Minibinder design against an alphaproteobacterial RNA pyrophosphohydrolase

Target, RNA pyrophosphohydrolase (possibly a single domain): MEPLNNDMSSIPDRDALPYRDCVGIAVFNRDGNVFIGRRKGSDDPERSADFDAPWQMPQGGIDKGEDPLRAALRELYEETNITAVSLLAEAPEWIYYDLPEDMLGKALKGKYRGQRQRWFAFAFTGDDSEIDVEAPGGGKFHAEFEAWRWERLSRTPGLIVPFKREAYEKVVEAFIDIPQRFTHV

Starting minibinder, 71 residues: QRRGLFTLEMAESVVRGTKKFFREEYEAAKRNGADNLDEITAEGLKNIAIILRLHHADNPKDLGKLVAVLQ

Here is the predicted structure of the unmutated complex.
């Protein structure tokens, strides 16, 4: 039960802030593993002193009026240089996470209580040499990741920053049947 | 917003990847005697149509070039 007292007025009111509309992207290779990237520590406002560099699937904001699938393909390219993909699925509902109280007013330009994300699963149809997190788009885009690897989807909630863990558990549930599509390809 | 465009090159790459993925899934199912070949084909065509519609919304002049990738 949350306390009801005047001290609540000194904490930023998360109910007054909207969610930022975003996409999340699960790219599966031929072994049925997903792409994860290690966030650069100096560029990650969601990182705490108590959690080393998290590994996450690509994600980013949906521009005003932009189709969510278009946003997913754009963000994937901008963060990883990947374009050779085939759409497999979209999660049926928005997946939400809230910022911790100590990040409200700071993270996400201080404008948002957290994010809500449309999640898309893709099959990777290219070669690993296409992947470039250091200079994506031939160097046109800021590097979001300092390293990348393929990883089991089921392990990703344990690799993400803790306040996103429940959101990642919902991603695992939404895409739980996808890895088995790769047992015969 | 001034984010990157969904370029013809990106759309072509996604269409080719989709075609490749579903062709491979179709051939594997055929080798295994599966009876879902029509479903695999339909899913592939649907996904290609989605990509074509996304690109066309931004770039109506490019559709003929993009359709050629299907062949």
């Amino acid at each position: 039960m949350e306390p009801l007292n005047n001290d609540m007025s000194s904490i930023p009111d998360r109910d007054a802030l909207p969610y930022r509309d975003c996409v999340g992207i699960a790219v599966f290779n031929r072994d049925g593993n997903v792409f994860i990237g290690r966030r650069k520590g100096s560029d990650d406002p969601e990182r705490s002193a108590d959690f080393d560099a998290p590994w996450q699937m690509p994600q980013g904001g949906i521009d005003k009026g932009e189709d969510p699938l278009r946003a997913a393909l754009r963000e994937l390219y901008e963060e990883t240089n990947i374009t050779a993909v085939s759409l497999l699925a979209e999660a049926p509902e928005w997946i939400y996470y809230d910022l911790p109280e100590d990040m409200l007013g700071k993270a996400l330009k201080g404008k948002y209580r957290g994010q809500r994300q449309r999640w898309f699963a893709f099959a990777f149809t290219g070669d690993d040499s296409e992947i470039d997190v250091e200079a994506p788009g031939g160097g046109k885009f800021h590097a979001e990741f300092e390293a990348w690897r393929w990883e089991r989807l089921s392990r990703t909630p344990g690799l993400i920053v803790p306040f996103k863990r429940e959101a990642y558990e919902k991603v695992v549930e939404a895409f739980i049947d996808i890895p088995q599509r790769f047992t015969h390809v | 917003q001034r984010r990157g465009l969904f370029t013809l090159e990106m759309a072509e790459s996604v269409v080719r990847g989709t075609k490749k993925f579903f062709r491979e899934e179709y051939e594997a199912a055929k080798r295994n005697g599966a009876d879902n070949l029509d479903e695999i084909t339909a899913e592939g065509l649907k996904n290609i149509a989605i990509i074509l519609r996304l690109h066309h919304a931004d770039n109506p002049k490019d559709l003929g070039k993009l359709v050629a990738v299907l062949q």

The site runs from a charged target helix bearing Arg70, Leu73 and Glu78, across the strand from Val85 to Leu88, to Arg181 and Phe182. The binder covers it with an N-terminal loop and two helices. All structures and binding effects here are computed, and none is measured at the bench. Each mutant is made from and compared with the reference, the best design so far.

1. Leu5 to Pro with Gly17 to Ala scores above the starting design and becomes the reference. In helix 1, Ala17 rests against the target's Ala84, Val85 and Thr125, where glycine makes only slight contact. Loop position 5 just brushes target Arg70 either way. The new methyl plausibly fills a gap and steadies the helix, though proline may also contribute by stiffening the loop.

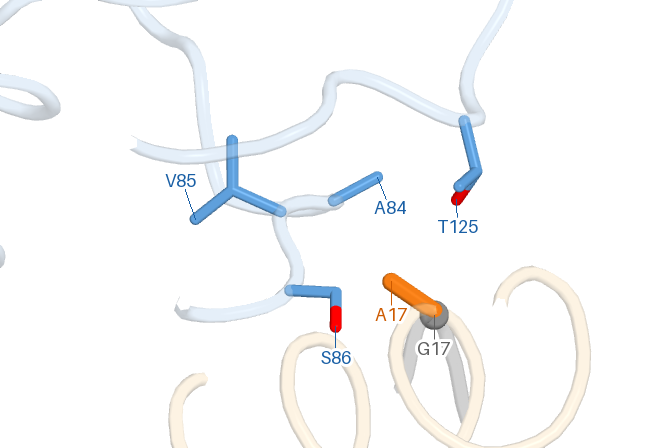
Gly17 to Ala near target Ala84, Val85, Ser86 and Thr125, with the old residue gray, the new orange and the target blue. In every panel, a dashed line is a polar contact in that particular model; the text follows the consensus of the predictions, so the two can differ.

2. Phe6 to Tyr, Thr18 to Ala and Asp58 to Glu give a large predicted loss. In the reference, Phe6 leans on target Leu73, Thr18 skims the strand and Asp58 pairs with target Arg70. The mutant cannot be placed reliably, so its contacts offer no explanation.

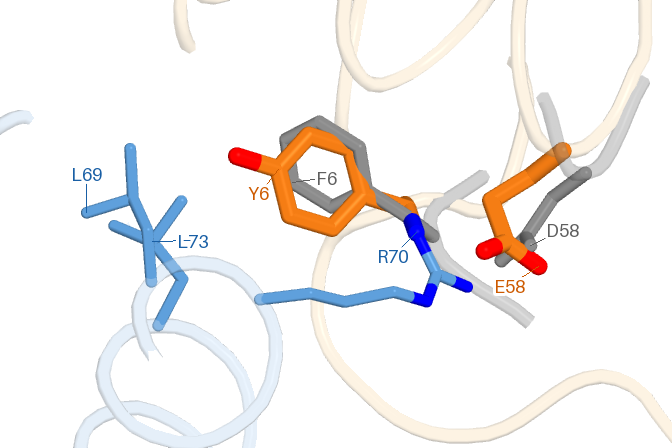
Phe6 to Tyr and Asp58 to Glu near target Leu69, Arg70 and Leu73.

3. Val14 to Gln with Ile50 to Glu scores about level, and the reference stays. Gln14 reaches target Leu73, which valine hardly meets. In helix 2, Glu50 settles against target Leu69 but brings its negative charge near target Asp67, which gains a salt bridge to binder Arg53. Added contact and repulsion may cancel.

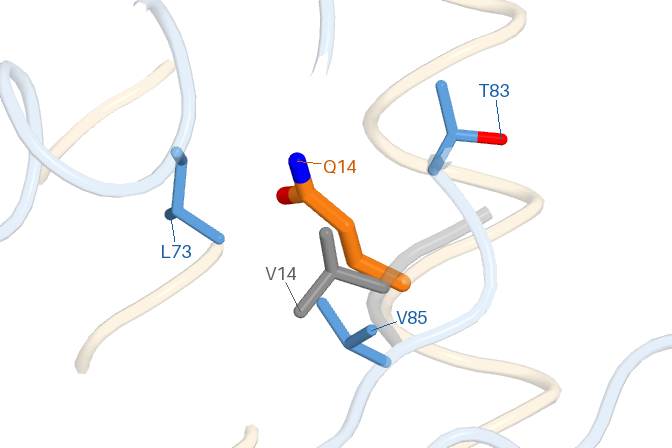
Val14 to Gln beside target Leu73, Thr83 and Val85.

4. Gly4 to Ala with Thr18 to Ala underperforms badly in silico. Loop position 4 loses its backbone hydrogen bond to target Arg70, and binder Glu43 loses its salt bridge to target Arg181. Position 18 only grazes the strand before and after. Ala18 also appears in mutant 2, which makes it a suspect, though neither mutant isolates it.

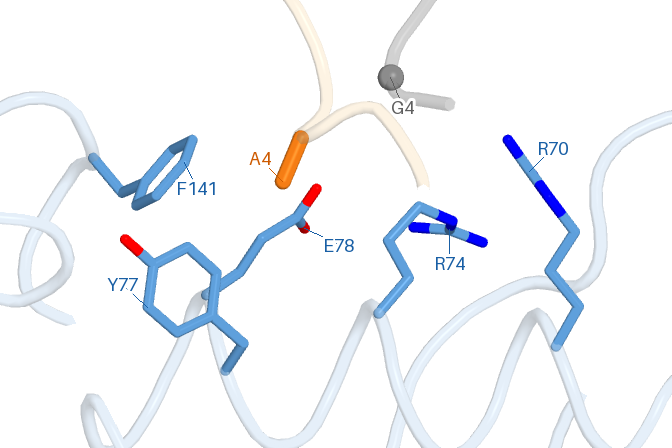
Gly4 to Ala among target Arg70, Arg74, Tyr77, Glu78 and Phe141.

5. Val14 to Asn with Asp58 to Glu is predicted to boost binding, and both replacements carry forward. Asn14 lies against target Leu73 and hydrogen bonds to the backbone of target Thr83, something valine's side chain cannot do. Glu58 keeps the salt bridge to target Arg70 but gives up close packing there. Either the new hydrogen bond or the longer acid's reach could underlie the gain.

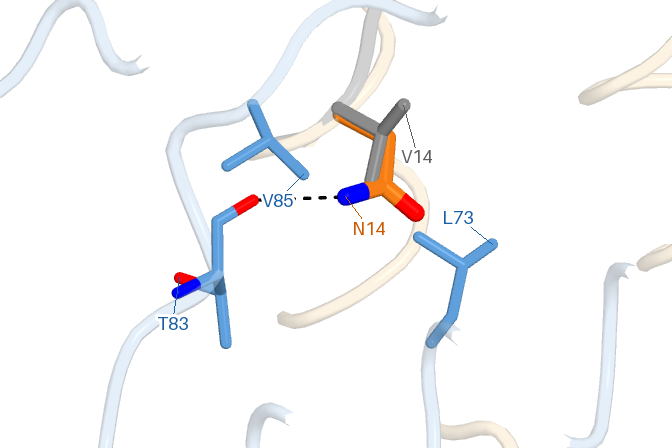
Val14 to Asn beside target Leu73, Thr83 and Val85.

6. Ala17 to Val with Leu54 to Lys is expected to hurt severely, and no dependable complex emerges. In the reference, Ala17 sits close against the target, and Leu54 of helix 2 nestles among target Asp67, Leu69 and Arg70. Branched valine may crowd the first spot, while lysine may bury a charge in the second.

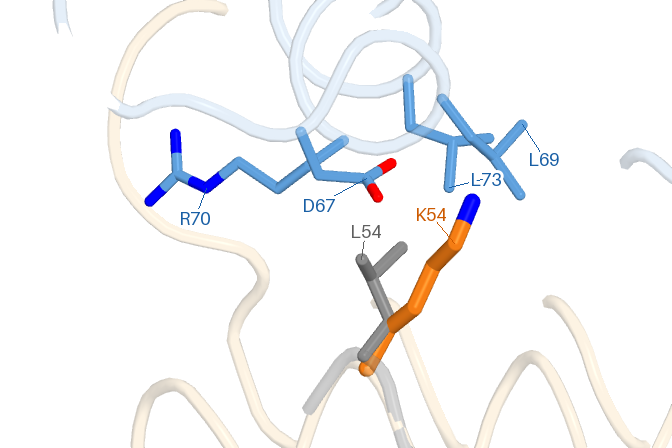
Leu54 to Lys, overlaid on the reference pose, with target Asp67, Leu69, Arg70 and Leu73.

7. Ala17 to Gly with Phe22 to Ala leaves the prediction essentially unchanged and is not adopted. Gly17 loosens the contact with target Ala84, Val85 and Thr125. Phe22 is marginal to the interface, and Ala22 makes no lasting contact. New packing by binder Phe6 and Met10 may compensate, so the methyl at 17 seems dispensable in this setting.

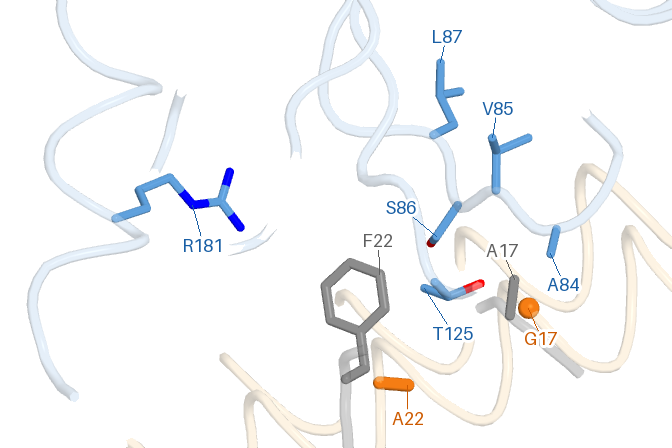
Ala17 to Gly and Phe22 to Ala near target Ala84 through Leu87, Thr125 and Arg181.

8. Gly4 to Ala, Asn14 to Gln and Glu24 to Leu together outperform the reference in silico and replace it. Ala4 keeps the backbone hydrogen bond to target Arg70, adds one to Glu78, and tucks against Tyr77, Glu78 and Phe141. Binder Arg3 also pairs with that glutamate. Gln14 gives up the hydrogen bond to target Thr83, and Leu24 the salt bridge to target Arg30. The better-seated loop probably outweighs these losses, and the contrast with mutant 4 suggests that Ala4 depends on the surrounding sequence.

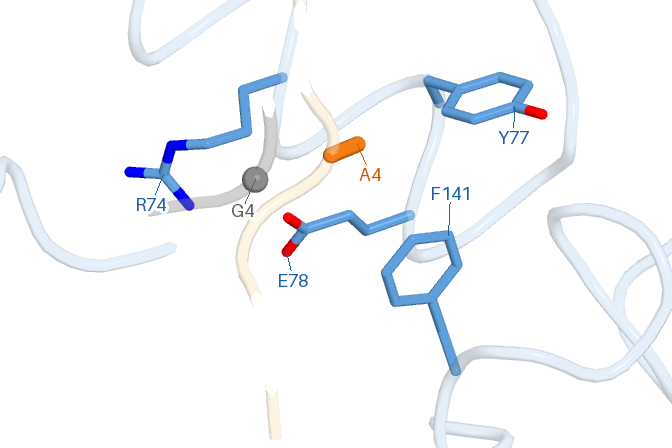
Gly4 to Ala beside target Arg74, Tyr77, Glu78 and Phe141.

9. Ala17 to Gly with Glu58 to Asp scores far below the reference. Gly17 loses the fit against target Ala84 and Val85, while Asp58 still pairs with target Arg70. Binder Arg3 also drops its salt bridges to target Glu75 and Glu78. Since mutant 7 tolerates Gly17, the cost may come from the shorter acid, the combination or the changed background.

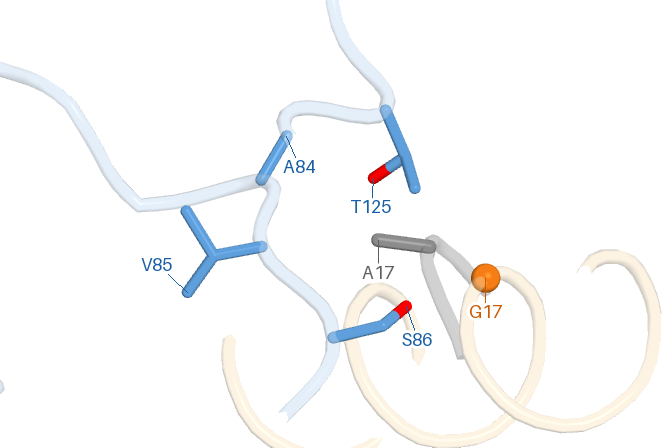
Ala17 to Gly facing target Ala84, Val85, Ser86 and Thr125.

10. Ala4 to Gly with Asn32 to Arg is predicted to diminish binding. Gly4 retains only the backbone hydrogen bond to target Glu78, and binder Arg3 lets go of target Asp63. In helix 1, Arg32 reaches target His184, where asparagine has no steady partner. The loss fits the idea that the methyl at 4 seats the loop against the target's aromatic rings, although arginine may share the blame.

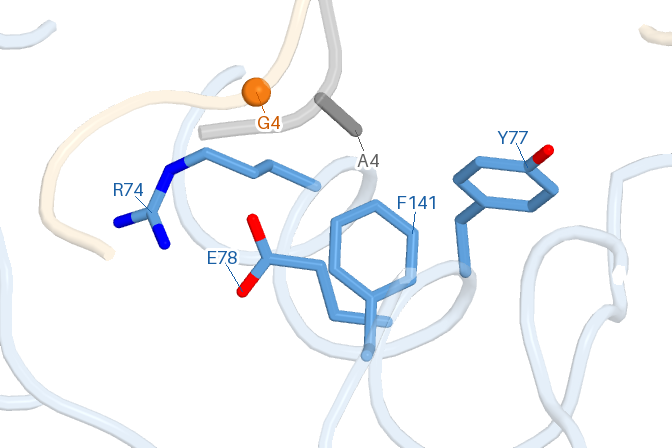
Ala4 to Gly near target Arg74, Tyr77, Glu78 and Phe141.

11. Pro5 to Gln with Glu25 to Ile brings a steep predicted loss, with no trustworthy placement on the target. Isoleucine cannot form the salt bridge that Glu25 makes from helix 1 to target Arg181. Pro5 has little direct contact, so any cost of replacing it may lie in loop flexibility.

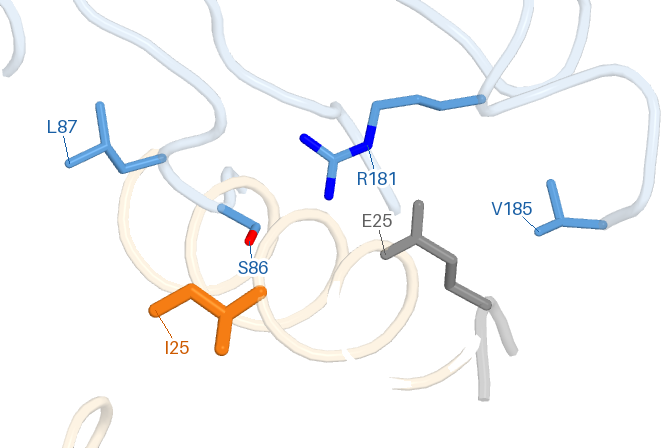
Glu25 to Ile, overlaid on the reference pose, with target Ser86, Leu87, Arg181 and Val185.

12. Phe6 to Ile, Ala28 to Leu and Leu54 to Tyr underperform by a wide margin in silico. Ile6 holds target Arg70 but loses Leu73, and Leu28 meets target His184 less closely than alanine does. Tyr54 hydrogen bonds to target Asp67 and spreads over Leu69, Arg70 and Leu73, while binder Asn47 loses its packing against target Leu87. The bulky ring may disturb the fit of helix 2 despite its own contacts.

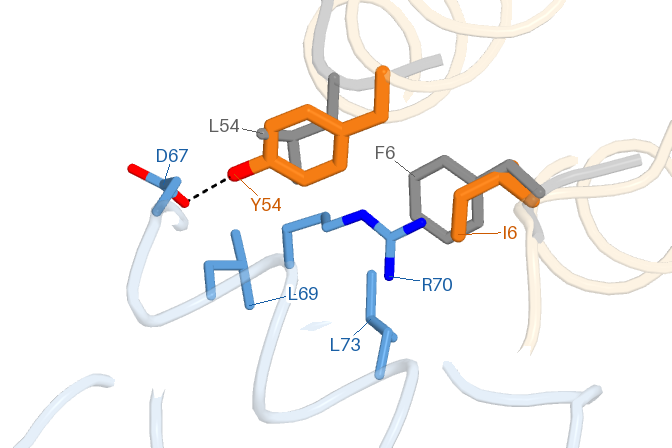
Leu54 to Tyr and Phe6 to Ile around target Asp67, Leu69, Arg70 and Leu73.

13. Ser13 to Gln, Glu25 to Gln and Leu54 to Arg are expected to hurt greatly. Gln13 loses serine's hydrogen bonds to target Thr83 and Ala84, and neutral Gln25 loses the salt bridge to target Arg181. Arg54 pairs with target Asp67 and Glu90 but approaches the like charge of target Arg118. The binder shifts, and its Arg3 leaves target Asp63. The new salt bridges apparently do not repay the lost anchors.

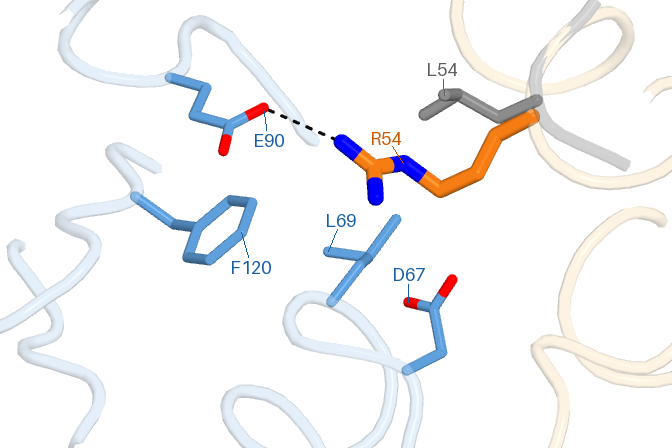
Leu54 to Arg, with the old binder overlaid on the new pose, near target Asp67, Leu69, Glu90 and Phe120.

14. Phe6 to Met with Glu58 to Leu scores below the reference. Flexible Met6 only skims target Arg70 and Leu73, which the phenyl ring covers. Leu58 touches that arginine but cannot pair with its charge. Target Arg70 seems best served by a ring along its side chain and an acid at its tip.

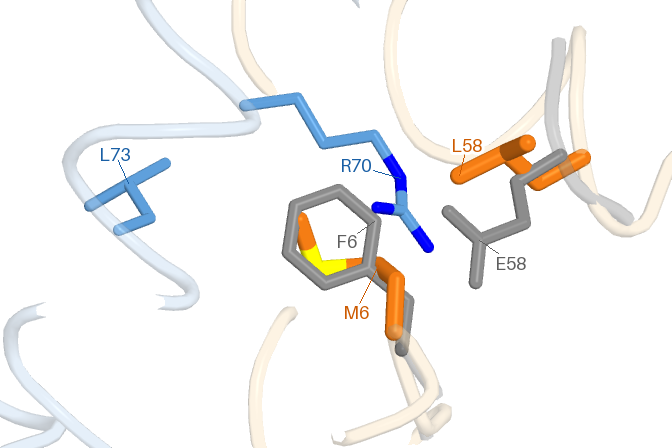
Phe6 to Met and Glu58 to Leu beside target Arg70 and Leu73.

15. Arg3 to Asp, Gln14 to Val and Glu25 to Asp are predicted to diminish binding sharply. Reversing the charge at 3 trades salt bridges with target Asp63, Glu75 and Glu78 for a pairing with target Lys140. Asp25 loses target Arg181, perhaps because it is too short. Position 14 makes only light contact either way, so the charged replacements are the likelier causes.

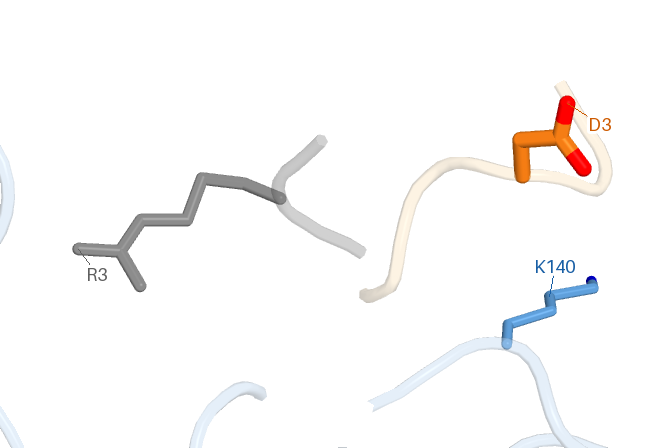
Arg3 to Asp, with the old binder overlaid on the new pose, near target Lys140.

16. Phe21 to Gly with Ala28 to Ser gives a predicted loss. Glycine removes the ring that lies against target Leu88, Ala123, Arg181 and Phe182, probably uncovering a largely hydrophobic patch and loosening helix 1. Ser28 also gives up alanine's contact with target His184.

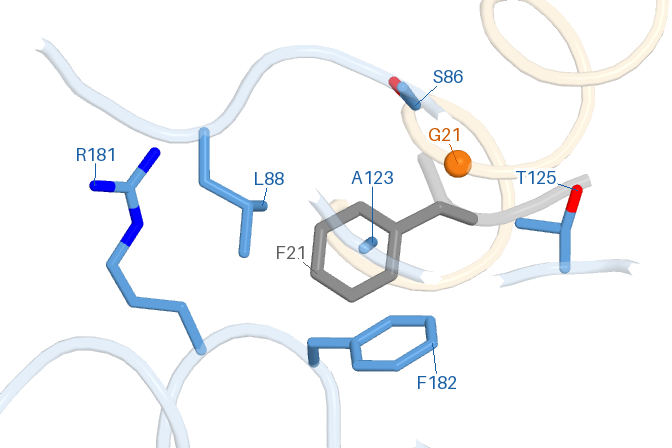
Phe21 to Gly among target Ser86, Leu88, Ala123, Thr125, Arg181 and Phe182.

The best design is mutant 8, which scores far above the start and has a confidently predicted interface. It carries Gly4 to Ala, Leu5 to Pro, Val14 to Gln, Gly17 to Ala, Glu24 to Leu and Asp58 to Glu.

Final sequence: QRRAPFTLEMAESQVRATKKFFRLEYEAAKRNGADNLDEITAEGLKNIAIILRLHHAENPKDLGKLVAVLQ

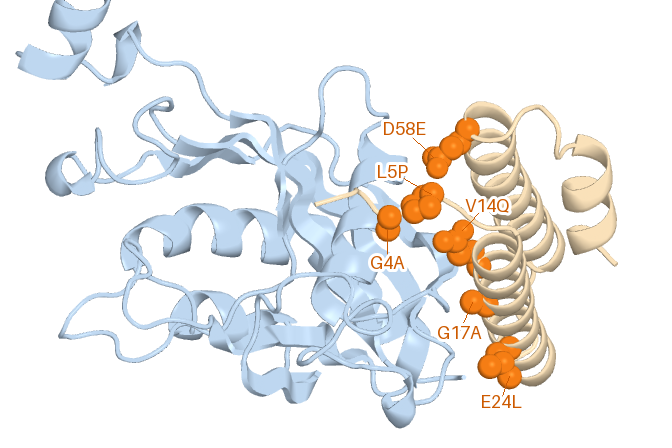
The final complex, with the target pale blue, the binder pale orange and side chains that differ from the start as orange spheres.

Because replacements always come in groups, the preferences of single positions are inferences. In the binder's loop, the predictions favor Arg3 facing the target's acidic cluster, Ala4 against target Tyr77 and Phe141, and Phe6 over target Arg70 and Leu73, with Pro5 between them. Along helix 1, they favor small Ser13 and Ala17 beside target Thr83 through Val85, Thr18 on target Ser86, and aromatic Phe21 on the hydrophobic patch. Helix 2 supplies Asn47 to the backbone of target Leu87, and a medium-sized hydrophobe, Leu54, beside target Leu69. Glutamates meet the target's arginines, with binder positions 25 and 43 at Arg181 and position 58 at Arg70.

The predictions disfavor designs that put an acid at 3, replace the phenylalanine at 6 or 21, enlarge 13 or 17, trim 18 to alanine, shorten or neutralize the acids at 25 and 58, or bring a positive charge or bulky ring to 54.